# Nanobody mutations at the C-terminal face of a Rieske domain-containing protein

A phenylalanine near the end of the target's chain marks this site on a Rieske domain-containing protein from Pelagophyceae. Around it lie other aromatic side chains and several acidic loops. The binder is a 120-residue nanobody, numbered sequentially along its chain. Every structure below is modelled, and every gain, loss or lack of change in binding is a computed estimate, not a measurement.

Target: MIFLGLTLLLAKGSSALAARSDIPRRSCAAAAAFVATKAQGATVQATDRKGAPVVASQWESAHNNGRTDLVAGLDGEPYILLTDDTGKLTEYALRAECTHLGCLVGPWDSARNRFVCPCHGSEYDRTGKVLRGPAPQSLKLAKVEVDDNDFVSLSTWIEPDFRV

Starting nanobody: QVQLQESGGGLVQAGGSLRLSCAASGSISSALNRGWYRQAPGKQRELVAAIVIFDDTSYANSVKGRFTISRDNAANTVYLQMNSLKPEDTAVYYCNVYTLGRGRSSQNYWGQGTQVTVSS

This is the structural model for those sequences.
Amino acid sequence: MIFLGLTLLLAKGSSALAARSDIPRRSCAAAAAFVATKAQGATVQATDRKGAPVVASQWESAHNNGRTDLVAGLDGEPYILLTDDTGKLTEYALRAECTHLGCLVGPWDSARNRFVCPCHGSEYDRTGKVLRGPAPQSLKLAKVEVDDNDFVSLSTWIEPDFRV
Amino acid sequence: QVQLQESGGGLVQAGGSLRLSCAASGSISSALNRGWYRQAPGKQRELVAAIVIFDDTSYANSVKGRFTISRDNAANTVYLQMNSLKPEDTAVYYCNVYTLGRGRSSQNYWGQGTQVTVSS
Repeated sequence: MIFLGLTLLLAKGSSALAARSDIPRRSCAAAAAFVATKAQGATVQATDRKGAPVVASQWESAHNNGRTDLVAGLDGEPYILLTDDTGKLTEYALRAECTHLGCLVGPWDSARNRFVCPCHGSEYDRTGKVLRGPAPQSLKLAKVEVDDNDFVSLSTWIEPDFRV
Repeated sequence: QVQLQESGGGLVQAGGSLRLSCAASGSISSALNRGWYRQAPGKQRELVAAIVIFDDTSYANSVKGRFTISRDNAANTVYLQMNSLKPEDTAVYYCNVYTLGRGRSSQNYWGQGTQVTVSS
């Protein structure tokens, strides 16, 4: 496939359909390369619980009280979005997977000033830095970007970790 | 692009105090991290103190209890209060601001450095 039944070779050349421009069928190799590149350093649009795009200004207005929320992000996994003290989305998001055994980390607990994992009580600060085990590591980071249409995207974190 | 300018360095006797300032050319209130690094002759640059986006602080063991990092967002300035200075604190001190910005790789902004010399 080219499972799309397109094994055609497709592009071109002196012809048609596959040739010049269009189709997703041709090149399995090209398509695979594109997908692999996308997966290795991909940026994905964040989506809410209903699968709708996350609009940055609307999200910020709805969370101006410091509440956090989960969005679907890289690999379809849940990520925590949060705001800084100026009310803007932070430049990072946190993979909500606890680093102990993979439980879903709960929302920001303002009374404890922590994210708390419900499974074994691991605690993290607002940057996802581990403060108390059994989790052995801080929560994984993703980059947060807002595009020209005000949509939120998450990208693989390849930058140095800012948490000290 | 943010430009950083350190001030407040100089020559001081052991046991004395200095306050370093780092003025930023634009807002740094949403930056991920701010810090002071130092580099003594023949040594690698080392982290001295950092203040993270939500004001949690971290200090090198050698300066804990003596140095205090702070910031003033309205002034776009980061401070390092250095008390009980020792000759071992002699170094060039650099301000650093770490942010990503839209669509960019990580951005580390560095000042040009200010010399601190502690005489015995």

In the starting model, the target's phenylalanine, F162, meets the binder's L32, V52 and Y98, and its backbone hydrogen-bonds to the binder's N33. CDR2 faces the target's D84, D85 and D125, while CDR3 runs past its E91, K143 and E159. Each variant carries one mutation and is compared with the reference, the best design up to that point, initially the starting nanobody.

## S106A

The S106A variant is expected to be a much weaker binder than the reference. In CDR3, S106 only grazes the target's E159, yet removing its hydroxyl leaves the nanobody without a reliable placement. So light a contact does not explain the size of the loss.

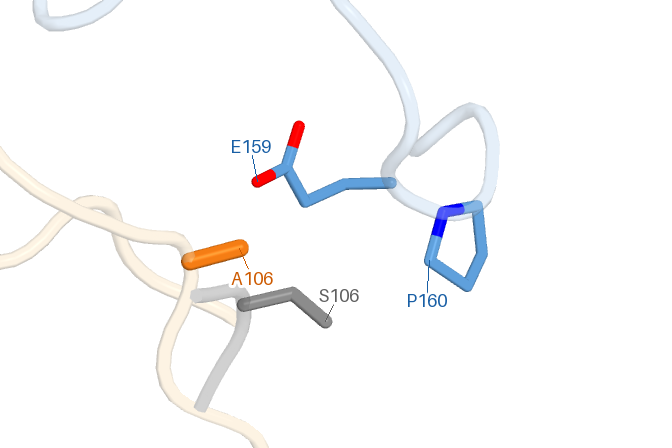
S106A laid onto the earlier design's pose near the target's E159 and P160, with the old side chain gray, the new one orange and target residues blue. Throughout, dashed lines are the polar contacts of just the one model drawn; only those that persist from model to model count as bonds in the text.

## S58L

With S58L in CDR2, a much weaker binder is expected. The serine rests against the target's last residue, V164, and the leucine variant cannot be positioned with confidence. Although leucine is a natural partner for valine, there may be too little room for it here.

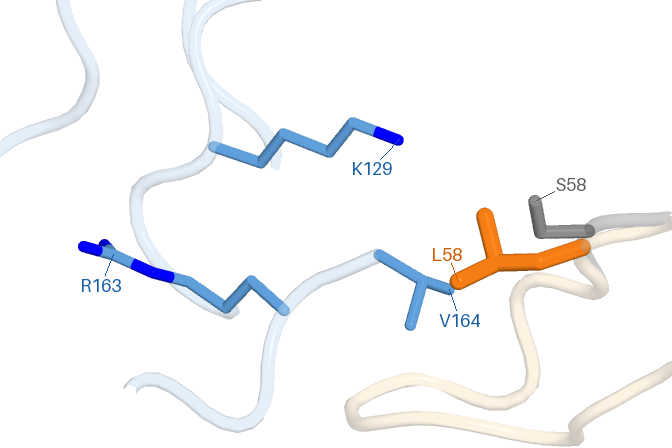
S58L laid onto the earlier design's pose, with the target's K129, R163 and V164.

## I53T

I53T is also expected to make a much weaker binder. This CDR2 isoleucine has only marginal contact with the target's D84, T90, Y92 and T127, but the smaller, polar threonine yields no dependable complex. The contacts say little about why; isoleucine may help shape the loop.

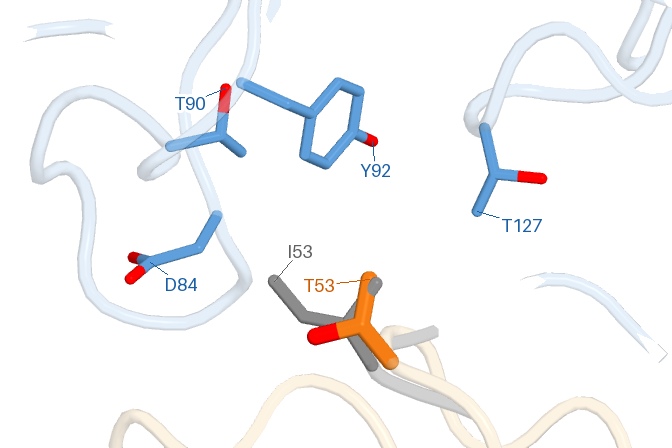
I53T with the target's D84, T90, Y92 and T127.

## L32F

The expectation for L32F is a much weaker binder. From CDR1, L32 nestles among the target's Y92, W157 and F162, whereas the phenylalanine variant finds no credible binding position. A rigid ring is probably too large for a space that leucine already fills.

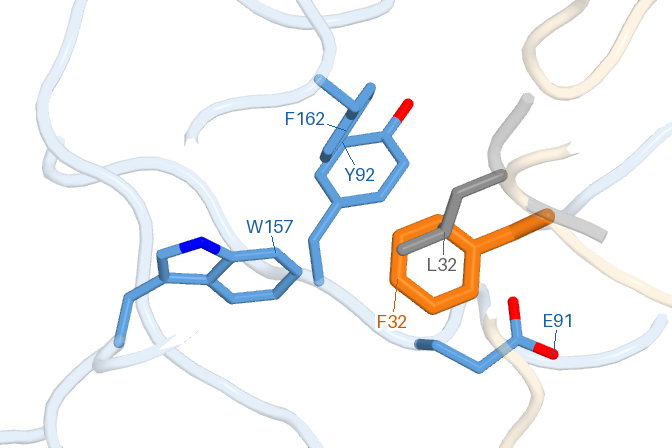
L32F with the target's E91, Y92, W157 and F162.

## Y98L

Y98L gives what is expected to be a much weaker binder. The CDR3 tyrosine lies against the target's F162, and with leucine the placement becomes uncertain. Hydrophobicity alone appears insufficient, perhaps because leucine lacks tyrosine's reach and flat face.

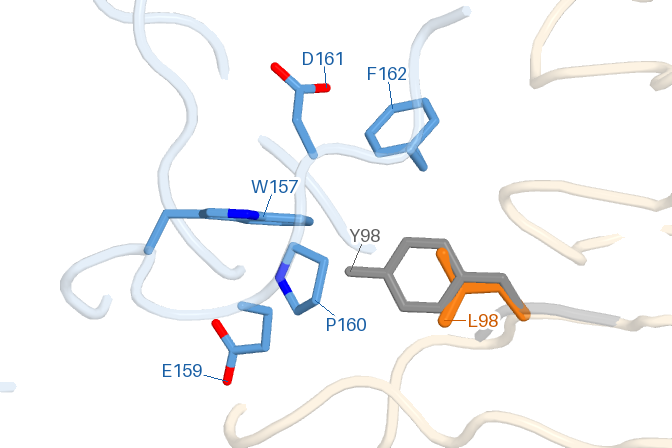
Y98L laid onto the earlier design's pose, with the target's W157, E159, P160, D161 and F162.

## S106W

The S106W variant is expected to be a much weaker binder. Tryptophan replaces the CDR3 serine that brushes the target's E159, and no trustworthy complex results. Since alanine also fails, bulk cannot be the whole explanation, and the hydroxyl itself may matter. The starting nanobody remains the reference.

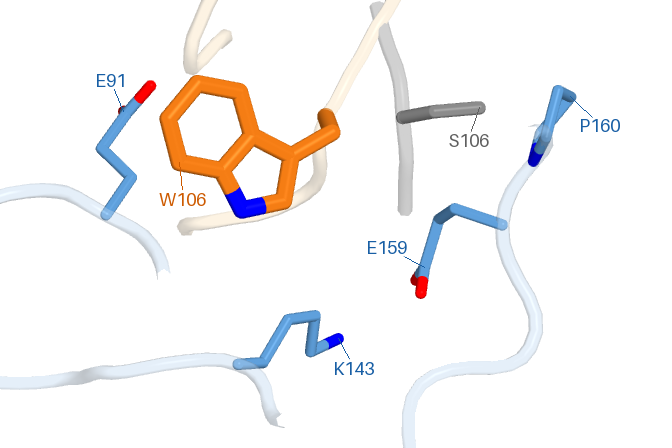
S106W laid onto the earlier design's pose, with the target's E91, K143, E159 and P160.

## G101S

With G101S in CDR3, the nanobody is expected to be a much stronger binder. The backbone hydrogen bond at this position moves from the target's E91 to its K143. The binder's R102 now lies against E91 and forms a salt bridge with it, and framework residue L47 reaches the target's V164. In exchange, the binder loses hydrogen bonds from S30 to the target's D84, and from T99 and the L100 backbone to E91.

Serine restricts the backbone more than glycine does, so it may favor a loop shape that presents the arginine to the glutamate. This variant becomes the reference.

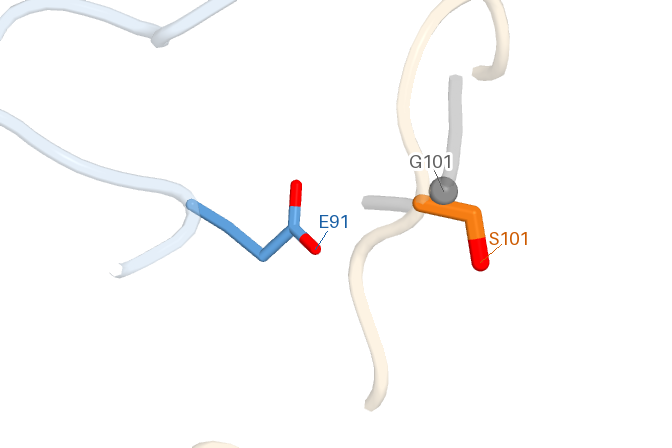
G101S with the target's E91.

## G103W

G103W is expected to produce a much weaker binder than the new reference. The backbone of this CDR3 glycine hydrogen-bonds to the target's E145, which tryptophan only skims. The nanobody shifts, recovering the S30, T99 and L100 hydrogen bonds of the starting design. However, its L47, Y98 and L100 lose contact with the target's V164, P160 and E159, respectively. The recovered bonds evidently do not compensate.

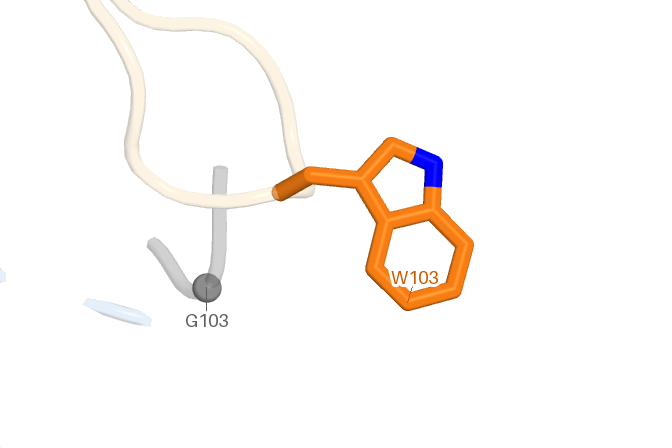
G103W with the old binder laid onto the new pose and no target residue close enough to be drawn.

## Y98L on the G101S background

Y98L is again expected to be a much weaker binder. In this reference, the CDR3 tyrosine contacts the target's P160 and F162 and hydrogen-bonds to the P160 backbone. Leucine has no hydroxyl to make that bond, and once more the complex cannot be modelled reliably.

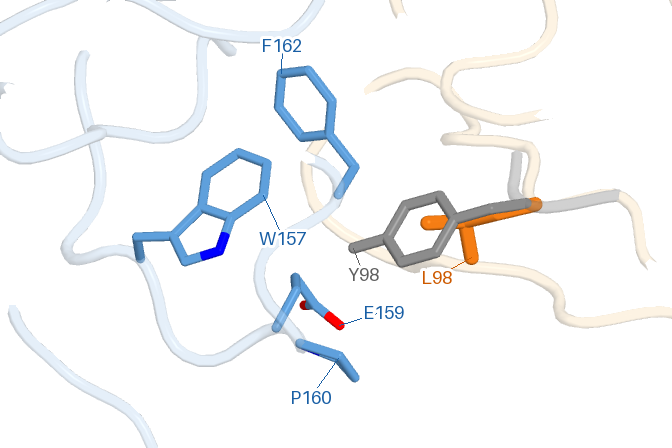
Y98L laid onto the earlier design's pose, with the target's W157, E159, P160 and F162.

## G103Q

A much weaker binder is expected from G103Q. The CDR3 backbone bond to the target's E145 disappears, and glutamine makes no lasting contact. The binder's R102 loses its bond to the target's L89 backbone and its packing against E91, while L47 leaves V164. The binder gains contacts from A50 to V164 and T99 to E91, but its D55 approaches the like-charged target residue D85. That both glutamine and tryptophan fail suggests the loop needs glycine's flexibility or small size.

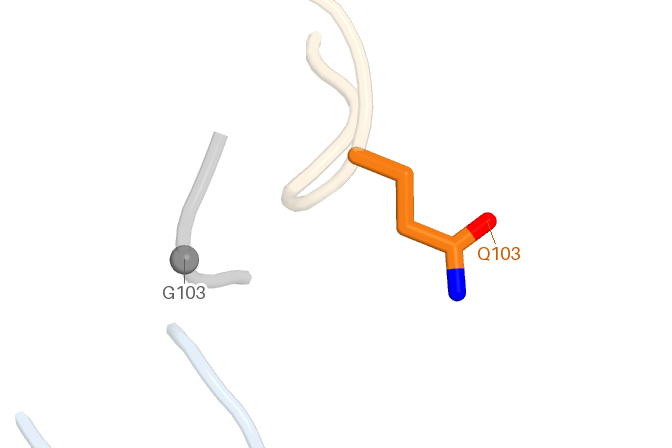
G103Q with the old binder laid onto the new pose and no target residue near enough to be drawn.

## Y98W

The Y98W variant is expected to be a much weaker binder. Tryptophan in CDR3 keeps contact with the target's F162 and reaches W157 and E159, but gives up both the packing and the hydrogen bond at P160. The binder's V52 takes over from L47 at the target's V164. Together with the leucine results, this points to a need for tyrosine's particular shape and hydroxyl.

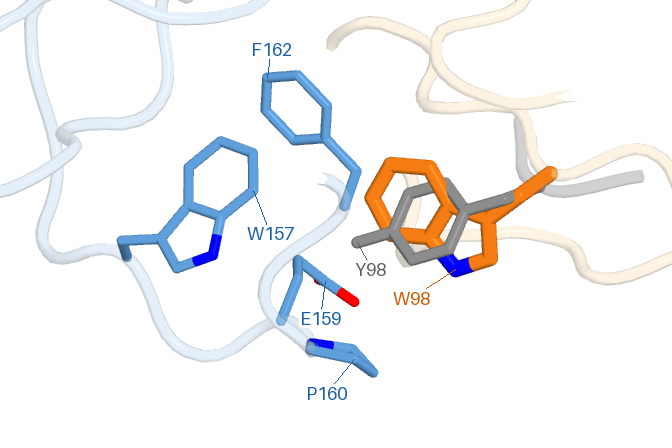
Y98W with the target's W157, E159, P160 and F162.

## L100Y

For L100Y, the expected result is a much weaker binder. This CDR3 leucine sits among the target's E91, K143, W157 and E159, probably using the nonpolar stems of the charged residues as well as the ring. The tyrosine variant has no convincing placement, consistent with a space too tight for it.

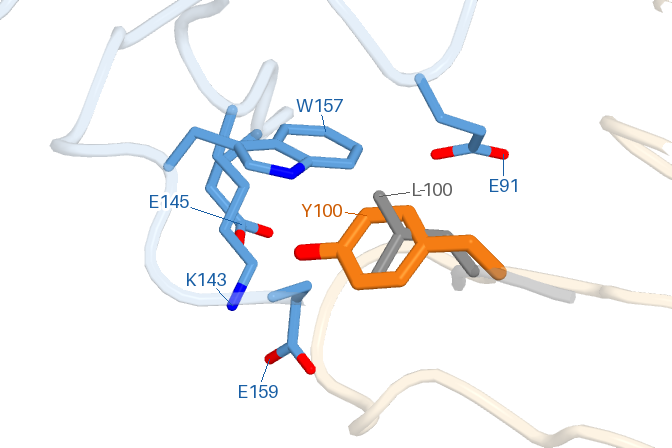
L100Y with the target's E91, K143, E145, W157 and E159.

## R102Y

R102Y is expected to be a weaker binder. The CDR3 arginine forms a salt bridge with the target's E91, hydrogen-bonds to the L89 backbone and lies against E91 and V144. Tyrosine holds none of these contacts, and the binder's D55 moves near the target's D85. Loss of the positive charge is a likely cause. G101S is still the only mutation retained.

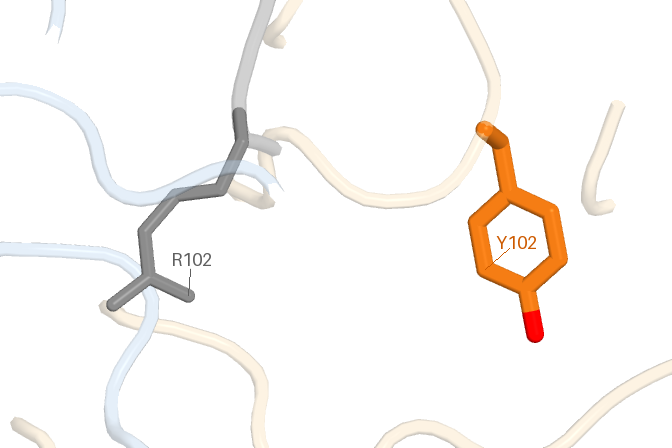
R102Y with the old binder laid onto the new pose and no target residue close enough to be drawn.

## D56T

The D56T variant is expected to be a stronger binder. In CDR2, D56 places a negative charge close to the target's D125, whereas neutral threonine touches that residue only lightly. The binder's F54 also gains contact with the target's L82. Relief of charge repulsion is the simplest reading, and D56T joins G101S in the reference.

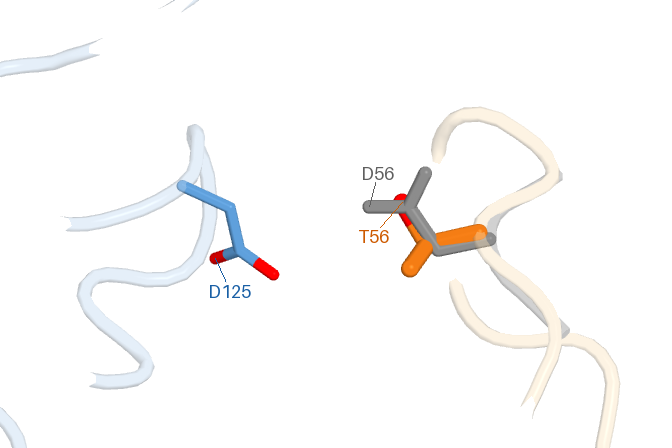
D56T with the target's D125.

## V52L

Adding V52L in CDR2 is expected to give a stronger binder. Valine contacts the target's F162, and the longer leucine keeps that contact while reaching T127 and R163, which suggests it fills spare room. The binder's T56 now hydrogen-bonds to the target's D125, F54 trades D85 for T90, and R102 adds a backbone bond to E91. The mutation is carried into the reference.

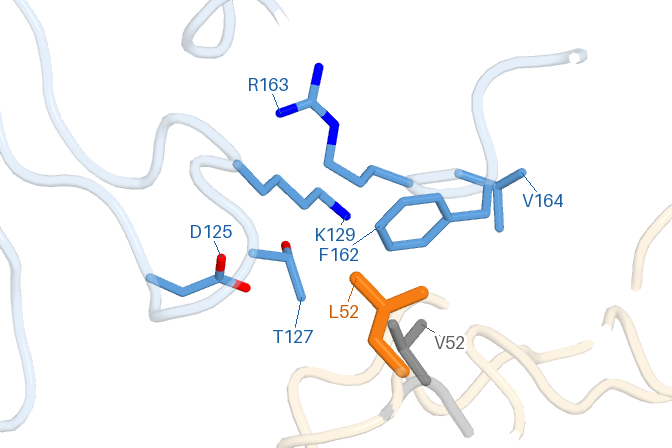
V52L with the target's D125, T127, K129, F162, R163 and V164.

## L52F

L52F at the same CDR2 position is expected to be a much weaker binder. Phenylalanine retains the target's R163 and reaches V164, but loses T127 and F162. The ring seems unable to settle where leucine does, making leucine the best fit of the sizes tried.

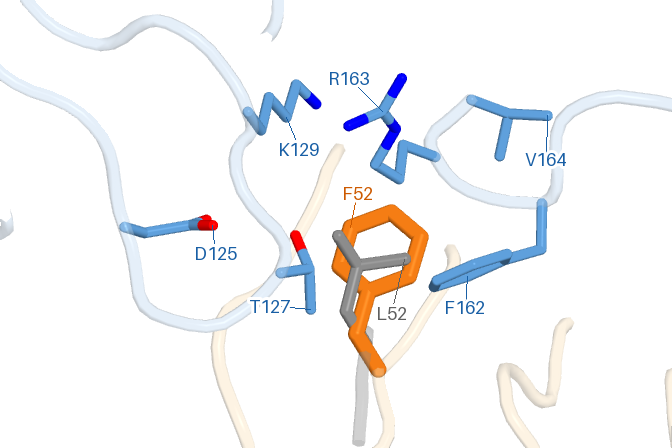
L52F with the target's D125, T127, K129, F162, R163 and V164.

## R102E

With R102E, the nanobody is expected to be a much weaker binder. The CDR3 arginine engages the target's L89, E91, V144 and E145, while glutamate keeps no stable contact. The binder's L100 also loses the target's K143 and E159, and G103 loses its bond to E145, though R104 comes to rest against that residue. Reversing the charge costs more than making it neutral with tyrosine, as might be anticipated beside target glutamates.

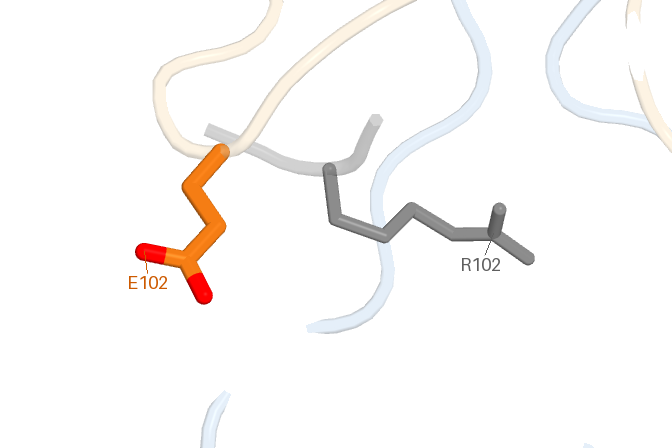
R102E with the old binder laid onto the new pose and no target residue near enough to be drawn.

## S105R

The S105R variant is expected to bind about as well as the reference. This CDR3 serine hardly reaches the target's K143 and E159, while arginine lies against I158 and E159 and forms a salt bridge with the latter. The binder also gains a backbone bond from S101 to the target's K143 and a contact from R102 to V146. The added contacts do not explain the neutral result, though the cost of fixing a flexible, solvated side chain could offset them. The mutation is not retained.

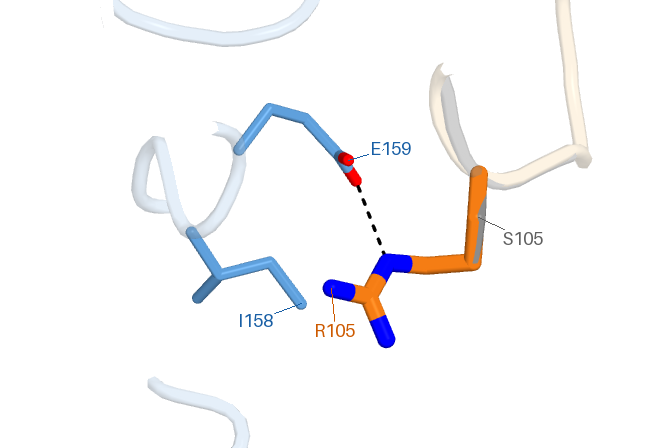
S105R with the target's I158 and E159.

## The resulting design

The best design combines V52L, D56T and G101S. It is expected to be a much stronger binder than the starting nanobody, and its interface is predicted with confidence.

Final nanobody: QVQLQESGGGLVQAGGSLRLSCAASGSISSALNRGWYRQAPGKQRELVAAILIFDTTSYANSVKGRFTISRDNAANTVYLQMNSLKPEDTAVYYCNVYTLSRGRSSQNYWGQGTQVTVSS

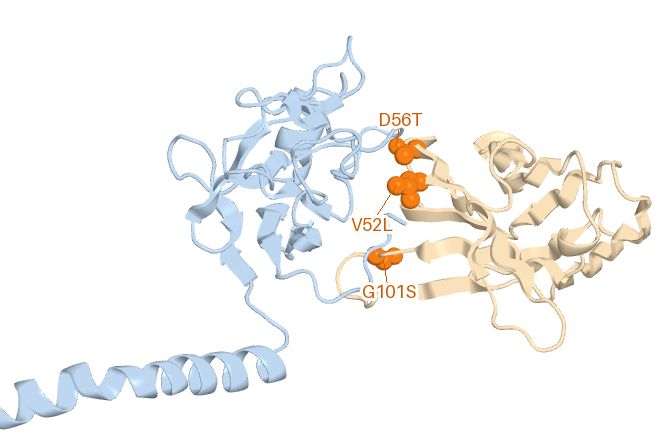
The whole final complex, with the target pale blue, the binder pale orange and side chains that differ from the start as orange spheres.

## What the target asks of a binder

The predictions favor closely fitted side chains around the target's F162: leucine at binder positions 32 and 52, and tyrosine at 98, which also bonds to the target's P160 backbone. The binder's L100 occupies the neighboring space by W157, while N33, L47 and F54 supply further contacts that are not tested by mutation.

Toward the acidic loops, the predictions favor arginine at binder position 102, paired with the target's E91, and neutral threonine at 56, facing its D125. In CDR3, S101 and G103 appear to support the loop shape that engages the target's E91, K143 and E145. The binder's I53, S58 and S106 are best kept, and in the final model those serines hydrogen-bond to the target's V164 backbone and E159, respectively.

The models argue against larger rings at binder positions 32, 52, 98 and 100, leucine at 58 or 98, large side chains at 103, and negative charge at 56 or 102. An added salt bridge, as at position 105, does not by itself raise predicted binding.